Client: How does a binder grip a helical surface where greasy and aromatic side chains lie among acids and bases? That is the problem posed by my target, a ribbon-helix-helix domain-containing protein from Afipia.

Target: MVSSTKSLIIQRSIAVAGRKTSVSMEQPFWDALKEIAHAHNQSLARIVTRIKEDREDSNLSSEVRLFVFDYFFHKKHAREDNRIQKILLAT

Starting nanobody: EVQLVESGGGLVQAGESLRLSCAASGSNIRLRPAGWYRQPPGKQREGVAAISSLGVPEYAESVKGRFAISKANAKNTVYLQMNSLRPEDTAVYYCKVVRRGRDYWGQGTQVTVSS

Consultant: In general, it has to cover the nonpolar groups while leaving buried polar ones a partner. Every structure and outcome here comes from computational prediction, not from an assay. Numbering is sequential along each chain, not by an antibody scheme. Each mutant is made from the incumbent, the best nanobody so far, and compared with it.

Client: Is binding lower or higher after p.Leu54Phe, in CDR2?

Consultant: Lower, by prediction. Leucine rests against target His40, Ile47 and Phe67, whereas the mutant has no reliable placement. The rigid ring may be too bulky there.

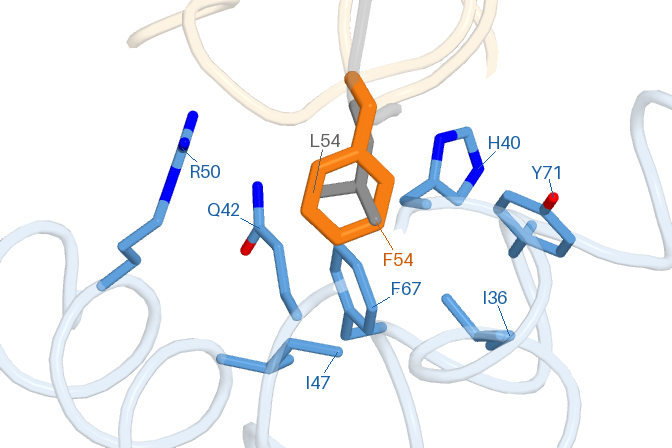
The p.Leu54Phe site near target His40, Ile47 and Phe67, with the old side chain gray, the new one orange and target residues blue. The close-ups each come from a single predicted structure, whose polar contacts are dashed; the description keeps to bonds found in a majority of the models.

Client: Is p.Leu31Ile, in CDR1, likely to be harmful?

Consultant: Yes, likely very harmful. Leucine nestles against target Arg50, Ile51 and Phe67, and with isoleucine the modelled complex becomes uncertain. The two are equally large, so shape probably matters.

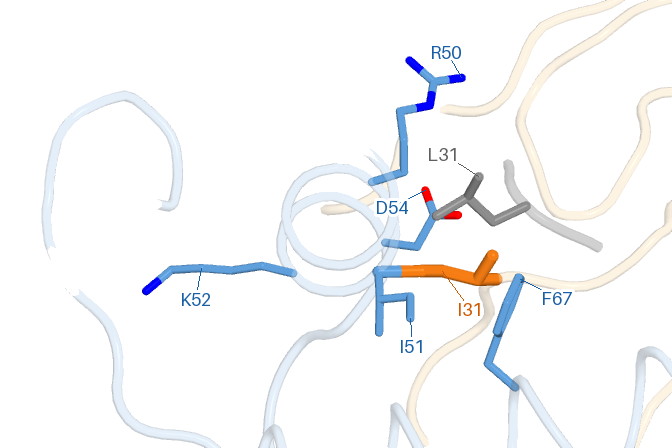
The p.Leu31Ile site with target Arg50, Ile51 and Phe67.

Client: Is the binder improved by p.Arg100Tyr, in CDR3?

Consultant: It appears not; predicted binding hardly changes. Tyrosine trades arginine's salt bridge to target Glu63 for a hydrogen bond and packing, keeping the contact with Leu66 and the backbone hydrogen bond to Asp70. Binder Arg32 also picks up Glu63, perhaps compensating. Arginine stays.

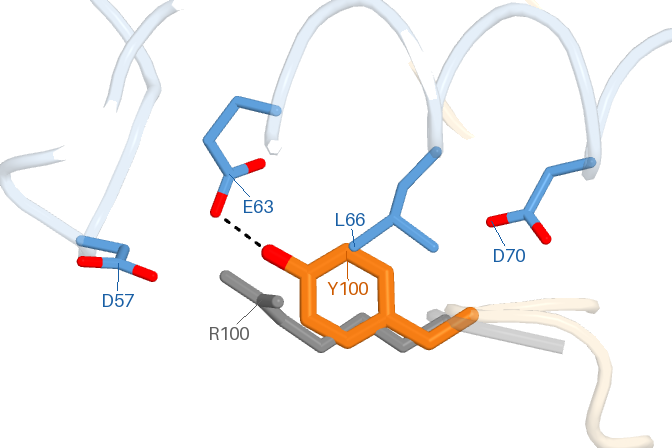
The p.Arg100Tyr site with target Glu63, Leu66 and Asp70.

Client: Does p.Pro33Gln, in CDR1, raise or lower binding?

Consultant: It lowers predicted binding sharply. Proline lies against target Asp70 and His74, while the glutamine mutant cannot be placed with confidence. The ring may both fit the surface and brace the loop.

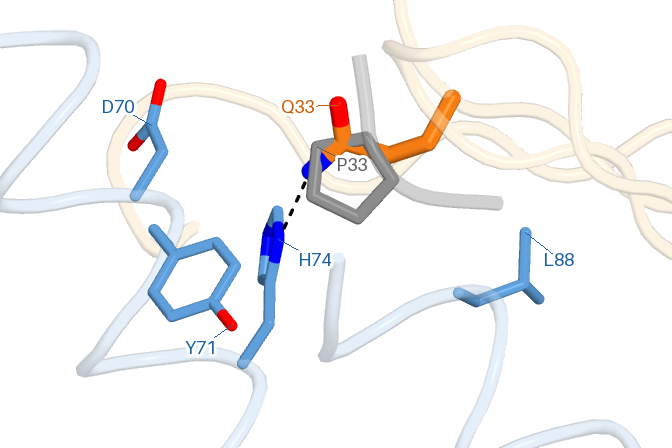
The p.Pro33Gln site with target Asp70 and His74.

Client: Would p.Leu31Ser in CDR1, together with p.Ile51Leu in CDR2, do harm?

Consultant: Yes, they are likely harmful. Serine removes the nonpolar bulk that meets target Arg50, Ile51 and Phe67; the binder's own Ile51 has no steady contact to lose. The mutant's placement is uncertain, and I cannot separate the mutations' effects.

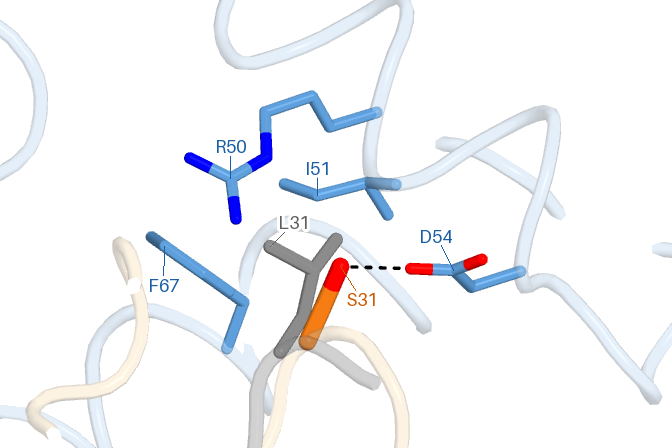
The p.Leu31Ser site with target Arg50, Ile51 and Phe67.

Client: Is p.Arg32Lys, in CDR1, an improvement?

Consultant: It appears not; predicted binding worsens greatly. Arginine forms a salt bridge with target Asp54, and lysine yields no dependable arrangement. The charge is unchanged, and the contacts don't explain so large a drop.

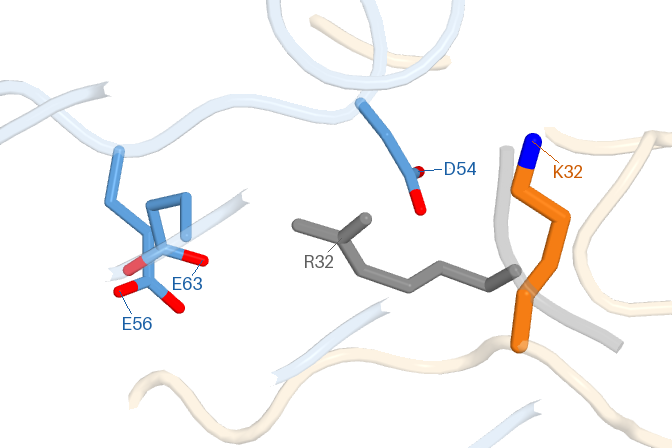
The p.Arg32Lys site with target Asp54, Glu56 and Glu63.

Client: Is binding lower or higher after p.Asp103Ile, in CDR3?

Consultant: Higher, by prediction. Aspartate only grazes target Phe73 and His77, while isoleucine settles against both; a nonpolar side chain plausibly suits those rings better. Elsewhere, binder Arg32 gains salt bridges to target Glu63 and Asp70, and binder Ser27 loses its hydrogen bond to target Glu56. This becomes the incumbent.

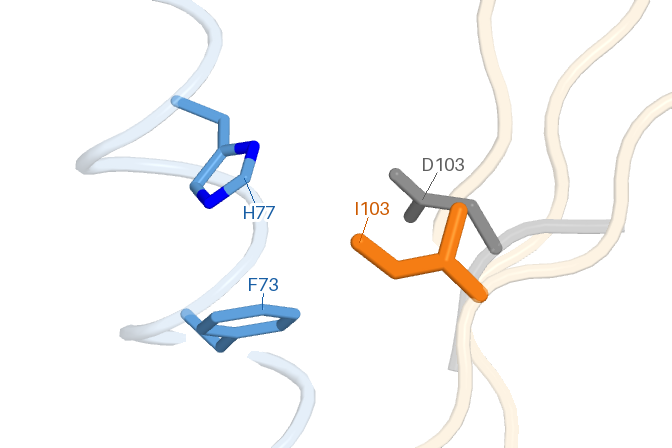
The p.Asp103Ile site with target Phe73 and His77.

Client: Are p.Lys96Thr and p.Val98Tyr, both in CDR3, likely to hurt?

Consultant: Yes, the pair likely weakens binding. Threonine loses lysine's faint touch on target His74 and His77. Tyrosine keeps valine's contacts with Phe73 and His74 but not Asp70. Binder Arg32 also loses Asp70, and CDR2 loses contacts with target Ile47 and His40. The larger ring may pry the surfaces apart, though neither mutation is isolated.

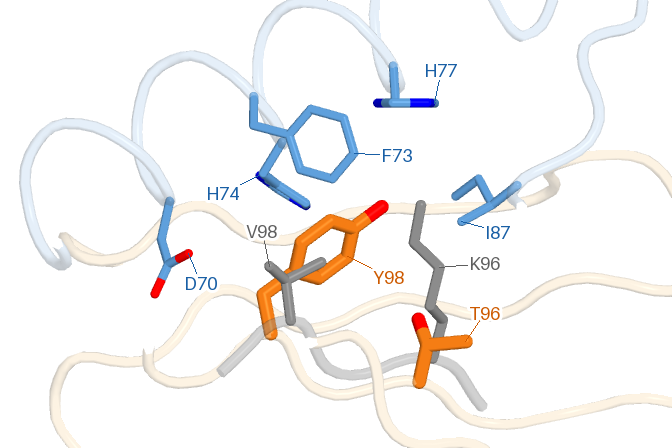
The p.Lys96Thr and p.Val98Tyr sites with target Asp70, Phe73, His74 and His77.

Client: With binder Ile103 in place, does p.Leu54Phe help?

Consultant: It appears not; predicted binding worsens. Leucine's fit against target His40, Ile47 and Phe67 again gives way to an uncertain complex, which supports a limit on size or shape.

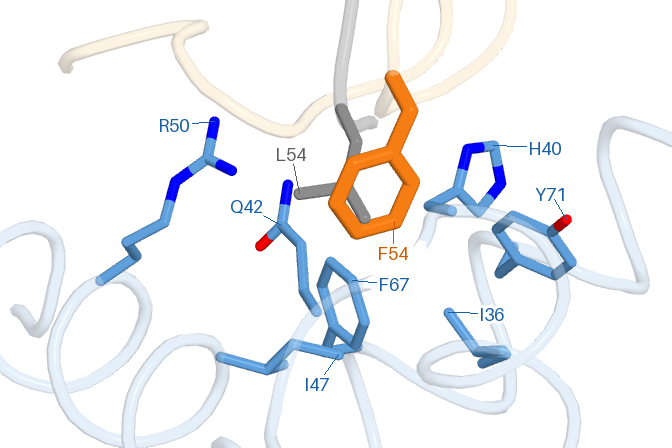
The p.Leu54Phe site with target His40, Ile47 and Phe67.

Client: Does binding rise or fall with p.Arg32Leu?

Consultant: Neither; it is predicted to be essentially the same. Salt bridges to target Glu63 and Asp70 give way to a glancing contact with Asp70. The charge seems dispensable in this background, which leaves the lysine result unexplained. The incumbent stands.

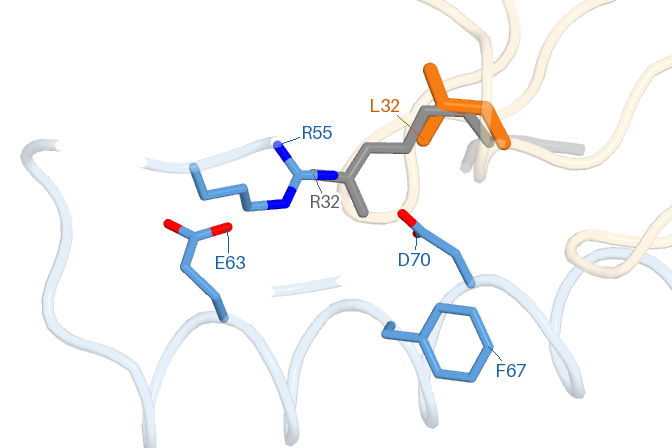
The p.Arg32Leu site with target Glu63 and Asp70.

Client: Is it harmful to combine p.Val56Ile in CDR2 with p.Gly101Phe in CDR3?

Consultant: Yes, likely so. Valine touches target His40, and glycine's backbone hydrogen-bonds to Asp70. The mutant has no trustworthy placement. A ring could crowd that close backbone approach, but either mutation may be responsible.

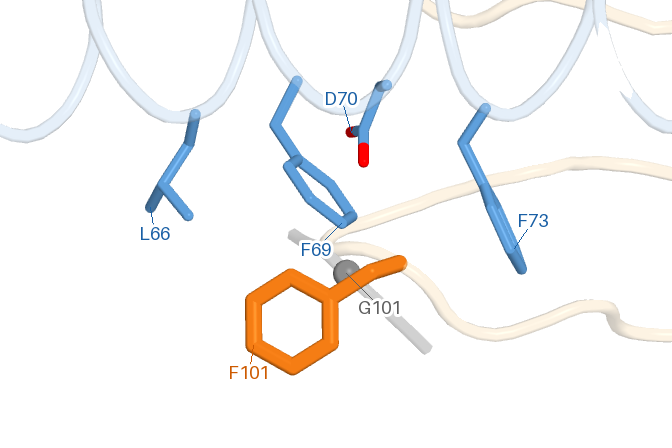
The p.Gly101Phe site with target Leu66, Phe69, Asp70 and Phe73.

Client: Is the binder improved by p.Pro33Asp?

Consultant: It appears not; predicted binding worsens. Aspartate keeps proline's contact with target His74 but loses Asp70. Binder Arg30 and Arg32 find new contacts, while Leu31 leaves target Arg50, Ile51 and Phe67. Taken with glutamine, this suggests that proline holds the loop in shape.

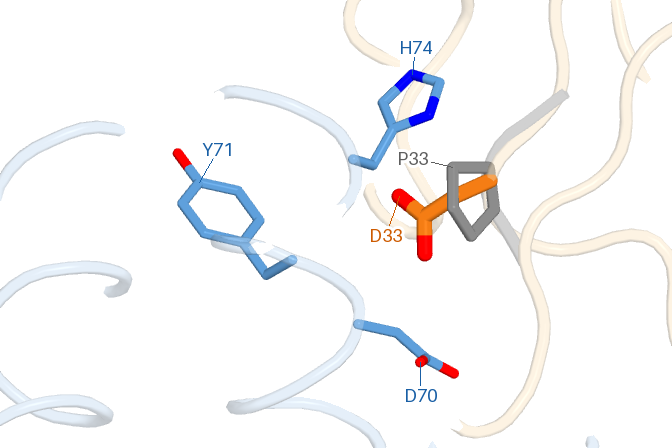
The p.Pro33Asp site with target Asp70, Tyr71 and His74.

Client: Is binding lower or higher after p.Ser52Asp, in CDR2?

Consultant: It is expected to be higher. Serine merely brushes target His40 and Tyr71. Aspartate hydrogen-bonds to His40, leans on Tyr71 and forms a salt bridge with Lys75. That complementarity seems to outweigh binder Leu54 losing target Ile47. This mutant is the new incumbent.

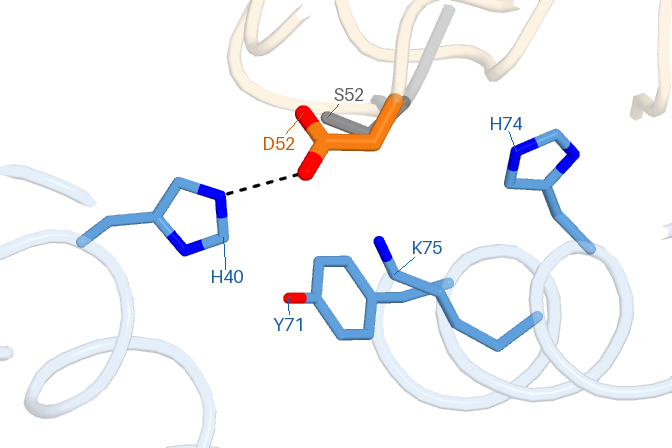
The p.Ser52Asp site with target His40, Tyr71 and Lys75.

Client: Is p.Arg32Gly with p.Glu58Asp, in CDR2, likely to be harmful?

Consultant: Yes, likely very harmful. Arginine's salt bridges to target Asp54, Glu63 and Asp70 vanish, as does glutamate's to Lys75. The nanobody shifts, forming other salt bridges but pulling Leu31 off its patch. Glycine may loosen the loop, and aspartate may be too short; their shares are unknown.

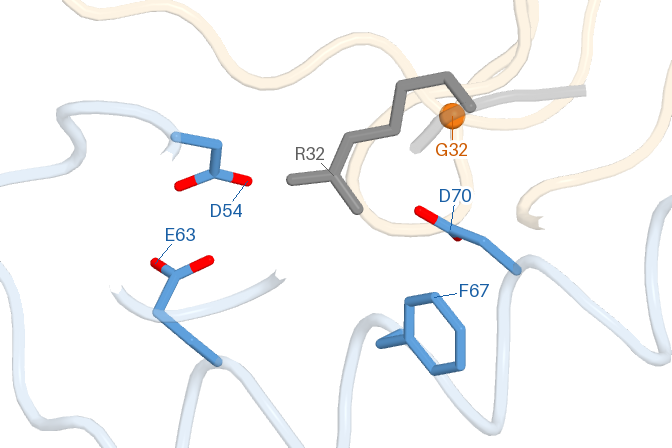
The p.Arg32Gly site with target Asp54, Glu63 and Asp70.

Client: Do p.Arg32Asn and p.Val98Ile together improve the binder?

Consultant: It appears so, from the prediction. Asparagine replaces arginine's salt bridges with a hydrogen bond to target Asp70. Isoleucine keeps Asp70 and Phe73 and reaches His74, which valine misses in the incumbent, and binder Leu54 regains target Ile47. A closer fit may explain it, though neither mutation alone can take credit. Both carry forward.

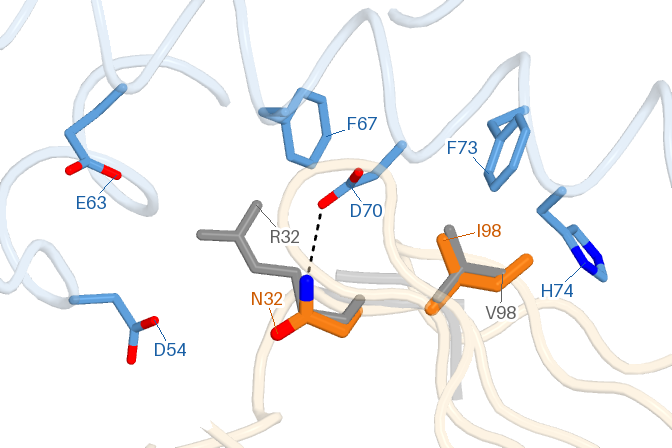
The p.Arg32Asn and p.Val98Ile sites with target Asp70, Phe73 and His74.

Client: Is binding lower or higher after p.Asn28Thr and p.Arg30Ser, in CDR1?

Consultant: Neither; the prediction is essentially the same. Asparagine skims target Asp54, and arginine lies against it in a salt bridge. Both replacements hydrogen-bond to it, apparently an even trade. The incumbent stays.

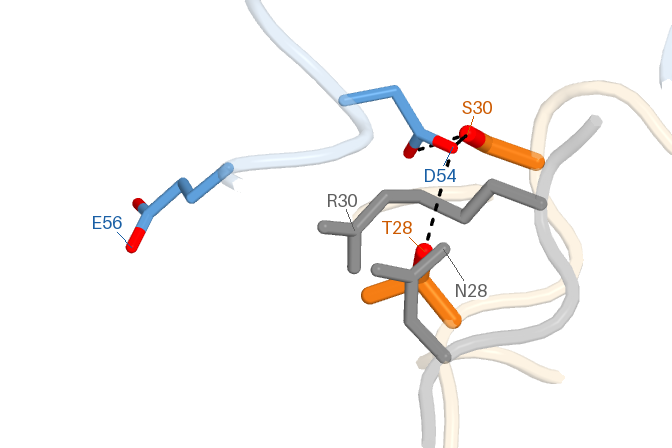
The p.Asn28Thr and p.Arg30Ser sites with target Asp54 and Glu56.

Client: Would p.Ala50Glu with p.Asp52Ile, both in CDR2, do harm?

Consultant: Yes, likely a great deal. Glutamate hydrogen-bonds to target His74, which alanine scarcely reaches. Isoleucine touches Tyr71 and His74 but gives up aspartate's links to His40 and Lys75. Binder Ser53 loses target Phe67, despite new contacts elsewhere. The lost polar pairing is a plausible cause, but glutamate may contribute.

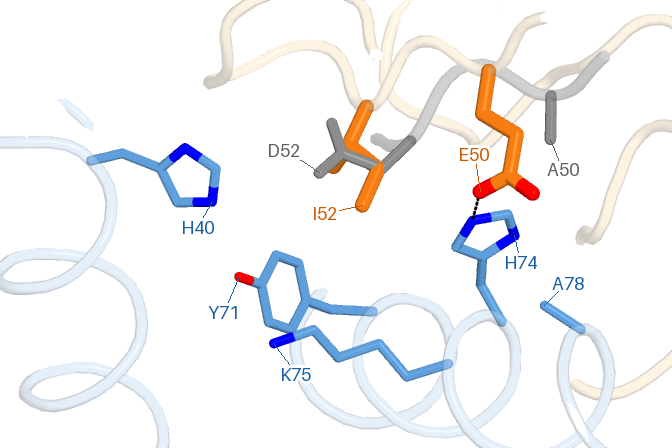
The p.Ala50Glu and p.Asp52Ile sites with target His40, Tyr71, His74 and Lys75.

Client: Which design is best overall?

Consultant: The one carrying p.Arg32Asn, p.Ser52Asp, p.Val98Ile and p.Asp103Ile. It is predicted to bind far better than the start, with a confidently modelled interface.

Final nanobody: EVQLVESGGGLVQAGESLRLSCAASGSNIRLNPAGWYRQPPGKQREGVAAIDSLGVPEYAESVKGRFAISKANAKNTVYLQMNSLRPEDTAVYYCKVIRRGRIYWGQGTQVTVSS

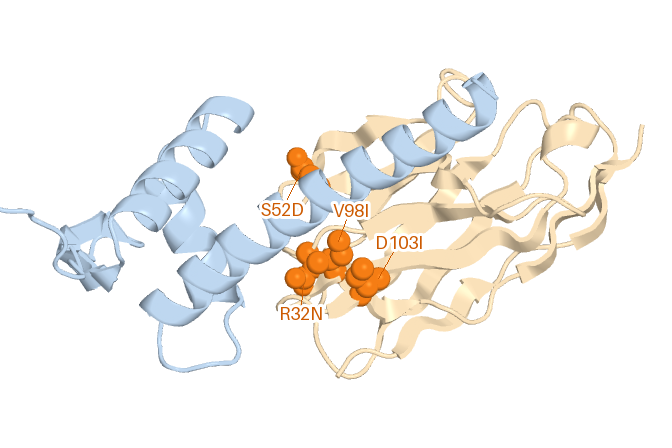
The whole final complex, with the target pale blue, the binder pale orange and side chains that differ from the start as orange spheres.

Client: So what does this target want from a binder?

Consultant: The predictions favor leucines at binder positions 31 and 54, flanking target Phe67, and proline at 33 against Asp70 and His74. They favor isoleucine at 103 against target Phe73, and aspartate at 52 between His40 and Lys75. Isoleucine at 98 does well alongside asparagine at 32.

Binder positions 100 and 101 offer backbone hydrogen bonds to target Asp70. Positive charge at 30, 32 and 100 appears replaceable, given a suitable substitute.

The predictions argue against isoleucine at 31, phenylalanine at 54, glutamine or aspartate at 33, and lysine at 32. On the weaker evidence of paired mutations, they also disfavor aromatic rings at 98 or 101, serine at 31, glycine at 32 and a nonpolar side chain at 52.